Designing a minibinder against a Brevundimonas phage tail assembly protein

This site asks a binder to cover a largely helical surface where greasy side chains lie among polar and charged ones. Burying nonpolar surface generally helps, but any polar group buried along with it gives up water and needs a new partner. The target is a phage tail assembly protein from an unclassified Brevundimonas, possibly just one domain of it, and the minibinder has 75 residues.

Target sequence: MTDKTPTAVAVASSNITVVKDSDGRELHIKKLNTLEGAKLTRACGDAASNQPYMIYATLAASVRQIDDTPMQFPKSVDQVESLIGRLDDAGMEAVARWAESLAPQNQDDVWSAAKN

Starting binder: SEIDNYTEEELRFYLRFYMRMFFASEEELEEFLRLNEESVENNPNPSEESRAHLRFLRRLFRLYKREEEEKKKKQ

Predicted complex (target, then binder):
């Protein structure tokens, strides 16, 4: 029952991680998919050539809800920066820590290399 | 233009970040590159920043392919 076809949209929504930031807010975080990544790149416009900026934008866009408030996916640089500002240092640090906790492909790669 | 001057070590850092955050597979990375290529190609007068960003993504994809080939050789 792990079909990743049309029902995967509903299953993909179950990949939300909830973390607390240092201000006690609950952040609901979900990885971007490819289309969301492309839309974020377009929203950032010329700023997308700045890779440190894109890291902050990507982290911020991964936050889908703060406490009880759903966040809209940003559609412009102004909306990206508004989201970053809403997260503030506490929120950005929490989502960055979540991103660092994602399983590195290295463990899977070592395991795959050993089996192949 | 600073984006053109990233070292290979910096490119690896960005590749790893995007593989964690956007992509689960080579197919998703290829699709992301295609979407960005299409966006620039549909613009009759793309900015230098857009073109530089696309060059960066192409460098990331080439690095990914090279590292995948190196992994296969170690097996």
């Amino acid at each position: 029952m792990t079909d990743k076809t049309p029902t995967a949209v509903a299953v993909a929504s179950s990949n939300i991680t909830v973390v607390k930031d240092s201000d006690g807010r609950e952040l609901h975080i979900k990885k971007l998919n490819t289309l969301e990544g492309a839309k974020l790149t377009r929203a950032c416009g010329d700023a997308a050539s700045n890779q440190p900026y894109m890291i902050y934008a990507t982290l911020a866009a991964s936050v889908r809800q703060i406490d009880d408030t759903p966040m809209q996916f940003p559609k412009s640089v102004d909306q990206v920066e508004s989201l970053i500002g809403r997260l503030d240092d506490a929120g950005m640090e929490a989502v960055a820590r979540w991103a660092e906790s994602l399983a590195p492909q290295n463990q899977d790669d070592v395991w795959s290399a050993a089996k192949n | 233009s600073e984006i053109d001057n990233y070292t290979e070590e910096e490119l690896r850092f960005y590749l790893r970040f995007y593989m964690r955050m956007f992509f689960a597979s080579e197919e998703e990375l290829e699709e992301f590159l295609r979407l960005n290529e299409e966006s620039v190609e549909n613009n009759p007068n793309p900015s230098e920043e857009s073109r530089a960003h696309l060059r960066f993504l192409r460098r990331l994809f080439r690095l990914y392919k090279r590292e995948e080939e190196e992994k296969k050789k170690k097996q």

All structures and outcomes here are model predictions, so experiments might show something different. Each round makes mutations in the binder and compares the result with the baseline, the best design up to that point.

1. Can the Y14P + L35I variant out-bind the baseline? No, it is predicted to fall far short. The binder's Y14, in helix 1, rests against target Q51 and I55, while its L35, in helix 2, meets target A38. The variant has no reliable modelled placement. Proline lacks a backbone NH and may disrupt the helix, but its effect cannot be separated from that of the isoleucine.

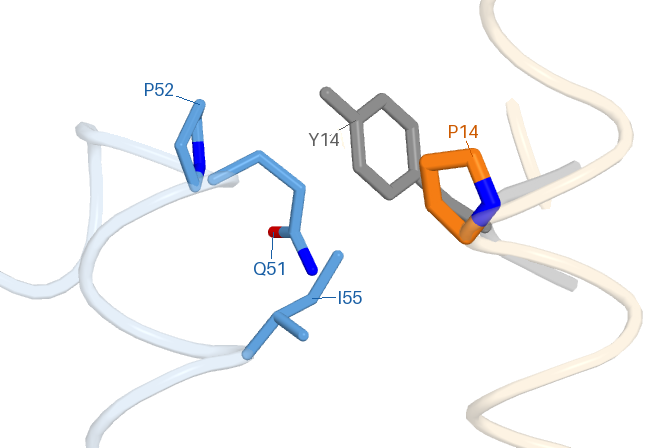
Y14P near target Q51, P52 and I55, with the old side chain gray, the new one orange and the target's residues blue. Each close-up shows one of several predicted models, with close polar atoms joined by dashes; a bond that most other predictions lack is treated as absent in the text.

2. Is the E49T variant a stronger binder? No, it is predicted to be much weaker. The binder's E49, in helix 3, lies against target D46, so removing one of these like charges might seem helpful. Yet no dependable complex emerges. Threonine suits helices less well than glutamate, which may matter, but the contacts leave the loss unexplained.

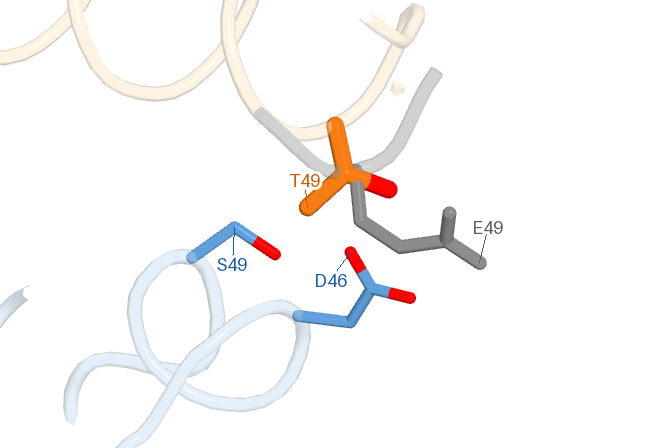
E49T beside target D46 and S49.

3. Is the interaction likely to be reinforced by Y14F + F17Y + K71E? No, it is likely to be severely undermined, and the binder's position becomes uncertain. Y14 loses its hydroxyl, while F17 gains one where it meets target I55, T58 and L59. In helix 3, K71E reverses the charge that forms a salt bridge with target D109. Any of these could contribute.

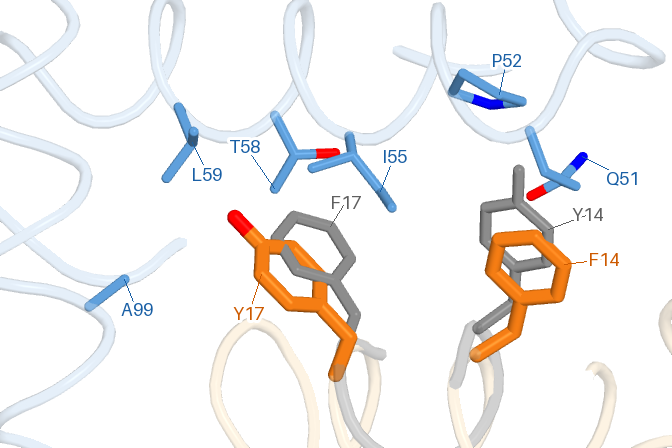
F17Y and Y14F with target Q51, P52, I55, T58, L59 and A99.

4. Can E28I give the binder an edge over the baseline? No, the prediction puts it far behind. The binder's E28, in helix 2, only grazes target T34, and the isoleucine variant cannot be placed with confidence. So light a contact does not explain the loss, though this position may prefer a polar or acidic side chain.

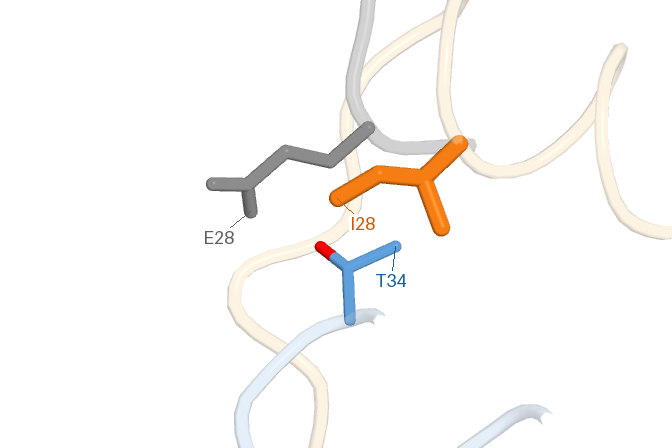
E28I next to target T34.

5. Is the R20F + F32Y variant a stronger binder? No, its predicted binding is far weaker, with no trustworthy arrangement on the target. In the baseline, R20 of helix 1 has a backbone hydrogen bond with target K31 and leans on target L102. F32 of helix 2 covers target G37 and A38. A rigid ring at 20 or an added hydroxyl at 32 may fit poorly, but neither is tested alone.

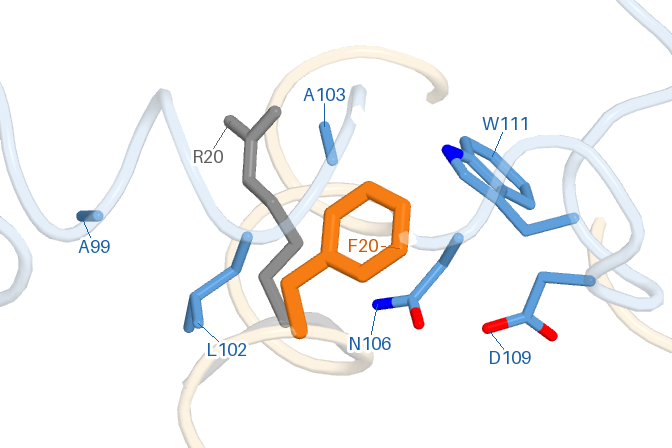
R20F among target A99, L102, A103, N106, D109 and W111.

6. Is the interaction likely to be reinforced by Y14H + F17T + K71Y? No, it is likely to be badly weakened, and the model finds no convincing complex. Both binder rings that meet target I55 become smaller, more polar groups, and position 71 loses the charge that pairs with target D109. Reduced nonpolar cover and the missing salt bridge are both plausible causes.

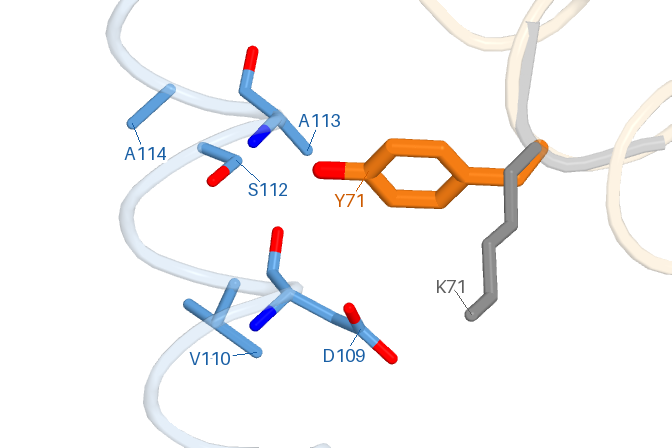
K71Y, with the variant laid onto the earlier design's pose, near target D109, V110, S112, A113 and A114.

7. Can the Y6L + E28D + H53F variant out-bind the baseline? No, it is predicted to fall short. The binder's loop residue Y6 touches target Q51, whereas leucine finds no lasting partner. D28 skims target T34 as glutamate does. In helix 3, F53 keeps the histidine's contacts with target T41 and A48 but loses S49. Binder Y18 and M21 gain contacts with target Q51 and A99, respectively, which evidently do not compensate.

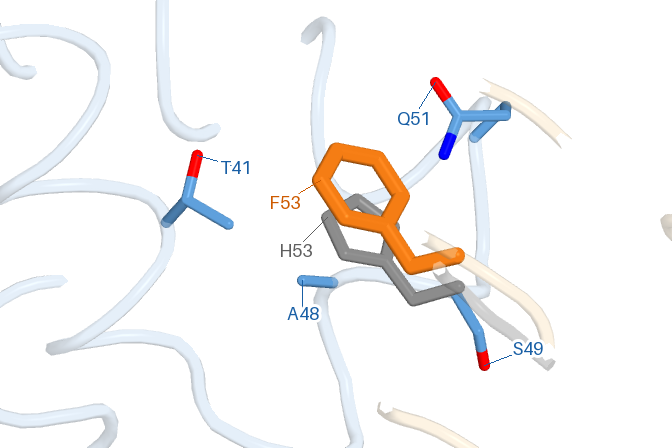
H53F with target T41, A48, S49 and Q51.

8. Is the F22I variant a stronger binder? Yes, it is predicted to be stronger, and it becomes the baseline. At the end of helix 1, isoleucine meets the same target residues as phenylalanine: L32, G37 and T58. Its binder neighbor M21 now also reaches target L59 and A99. The smaller, branched side chain may let this stretch settle more snugly while staying nonpolar.

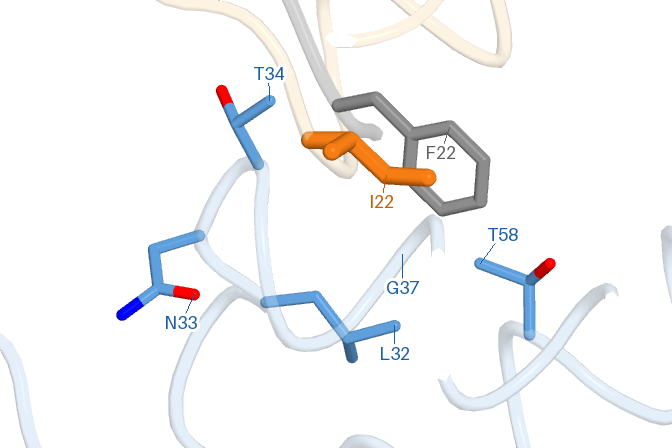
F22I among target L32, N33, T34, G37 and T58.

9. Is the interaction likely to be reinforced by E67Q? No, it is likely to be undermined. Neither glutamate nor glutamine at this helix 3 position holds a steady contact with the target, and binder Y18 actually gains one with target Q51. The contacts do not account for the decline.

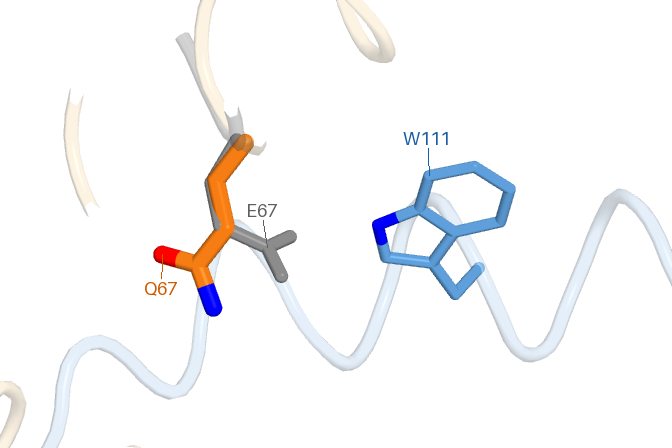
E67Q near target W111.

10. Can Y14H + F17Y carry the binder past the baseline? No, it is predicted to trail by a wide margin, with no credible placement. Both mutations add polarity to rings that lie against target I55. K71 is untouched this time, so altering these two helix 1 positions is enough to cause a large loss, although their separate shares are unknown.

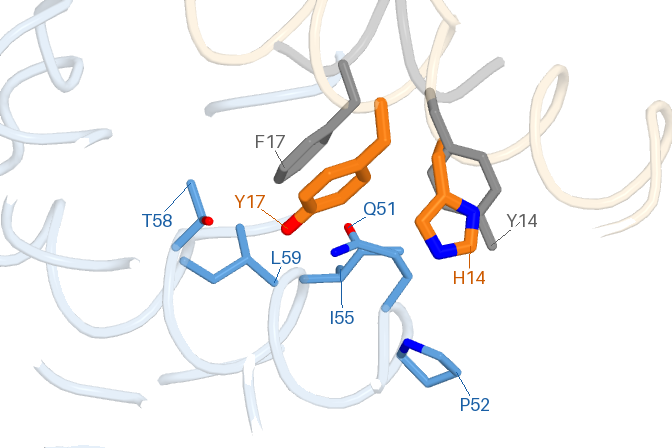
F17Y and Y14H with target Q51, P52, I55, T58 and L59.

11. Is the I22F + E67M variant a stronger binder? No, it is predicted to be weaker. The restored phenylalanine touches target N33 as well as L32, G37 and T58, and M67 reaches target W111, which glutamate does not. More contact is therefore no guarantee of improvement. Round 8 suggests that the return to F22 is costly, leaving the effect of methionine unclear.

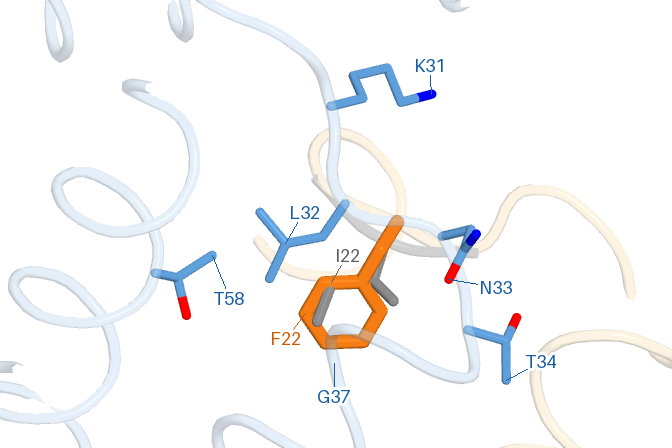
I22F among target K31, L32, N33, T34, G37 and T58.

12. Is the interaction likely to be reinforced by F13Y + E28D + H53F? No, it is likely to stay about as it is, so the baseline stands. In helix 1, Y13 meets target I55 just as phenylalanine does. D28 still only brushes target T34, and F53 keeps the histidine's partners, target T41, A48 and S49. Binder Y18 and E49 pick up contacts with target Q51 and S49, respectively, without a net benefit.

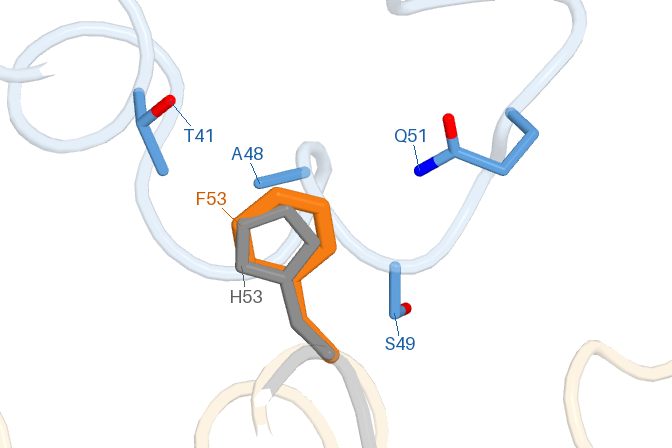
H53F beside target T41, A48, S49 and Q51.

13. Can the F13Y + E28D variant out-bind the baseline? Yes, it is predicted to, and both mutations are carried forward. Y13 stays against target I55 and D28 stays at the fringe of target T34, so the contacts reveal neither the reason nor which mutation helps. The only difference from round 12 is that binder H53 remains. Phenylalanine there seems to cancel the gain, perhaps because a polar ring better suits target T41 and S49.

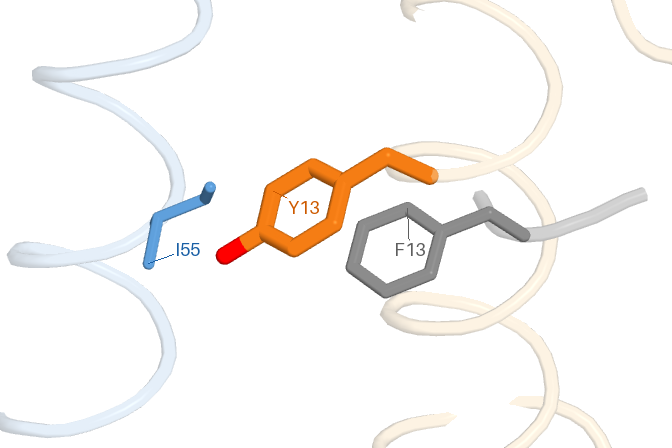
F13Y against target I55.

14. Is the F23L + A24D + E67I variant a stronger binder? Yes, it is predicted to be stronger, and all three mutations enter the baseline. In the loop after helix 1, F23 lightly touches target K31, T34 and Q105, whereas L23 settles against T34. A24 merely grazes target Q105, but D24 forms a salt bridge with target K31. I67 gains nonpolar contact with target V110 and W111. Together these may outweigh the loss of binder F17's contact with target L59 and binder R20's hydrogen bond to the backbone of target A99, but no single mutation can be credited.

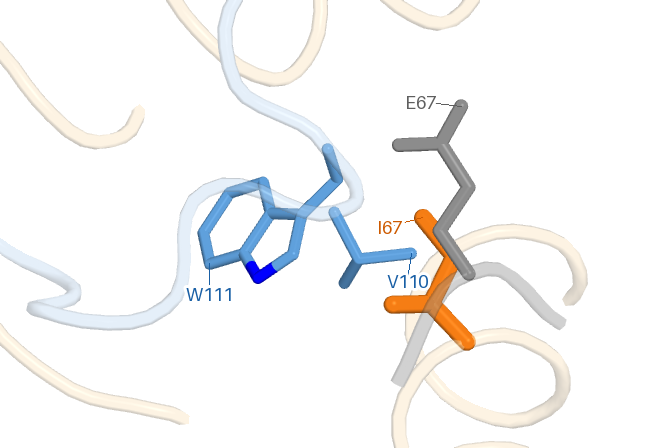
E67I with target V110 and W111.

15. Is the interaction likely to be reinforced by R16D? No, it is likely to be left much as it is, and the mutation is not kept. The binder's R16, in helix 1, makes only glancing contact with target W111, while aspartate sits against it. That a charge reversal changes so little suggests that this position's charge is not decisive.

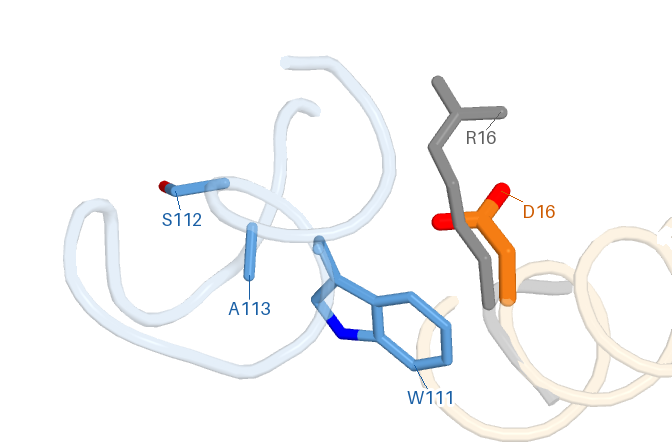
R16D near target W111, S112 and A113.

16. Can the R12K variant out-bind the baseline? No, the prediction is roughly a tie, so arginine stays. The binder's R12, in helix 1, hydrogen-bonds to the backbone of target V110 and lies against target A114. Lysine keeps the positive charge but loses the bond and scarcely reaches A114, suggesting that these contacts add little.

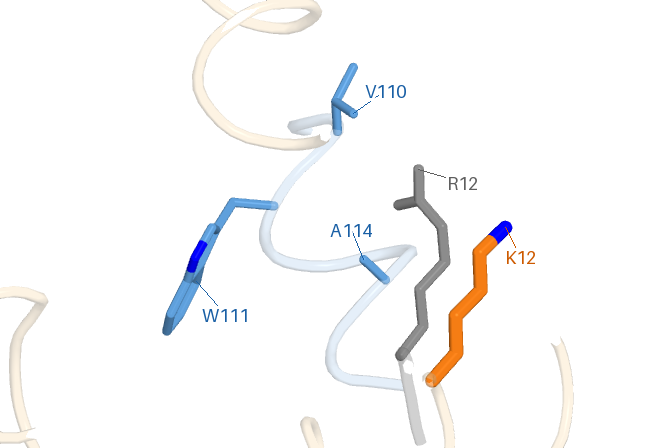
R12K near target V110, W111 and A114.

The best design is the one from round 14, carrying F13Y + F22I + F23L + A24D + E28D + E67I. It is predicted to bind far better than the starting design, and its interface is modelled with confidence.

Final binder: SEIDNYTEEELRYYLRFYMRMILDSEEDLEEFLRLNEESVENNPNPSEESRAHLRFLRRLFRLYKRIEEEKKKKQ

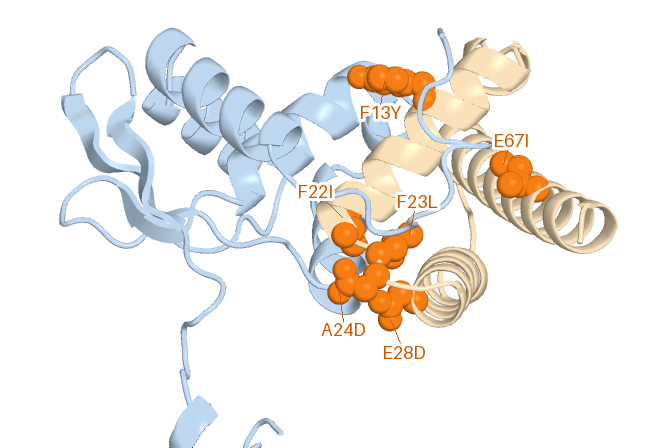
The whole final complex, with the target pale blue, the binder pale orange and the side chains that differ from the start as orange spheres.

The predictions favor a binder whose first helix lays aromatic and nonpolar side chains along the target: Y13, Y14 and F17 against target I55, M21 against target T58, W98 and A99, and I22 against target L32, G37 and T58. The preference for isoleucine over phenylalanine at 22 is the only gain traced to one mutation. Binder F32 and L35 extend the cover over target A38, while L23 on target T34 and I67 on target V110 and W111 belong to a favored combination.

Around this core, the predictions favor well-placed polar groups. Binder Y18 hydrogen-bonds to target Q51, D24 pairs with target K31, and D28 hydrogen-bonds to target T34 in the final model. Histidine is preferred to phenylalanine at binder position 53, while positions 12 and 16 tolerate the replacements tried.

The predictions argue against changing Y14 and F17 together, and against the combinations Y14P + L35I and R20F + F32Y. They also disfavor E28I, E49T and E67Q, each of which removes an acidic side chain that the contacts alone would make seem dispensable.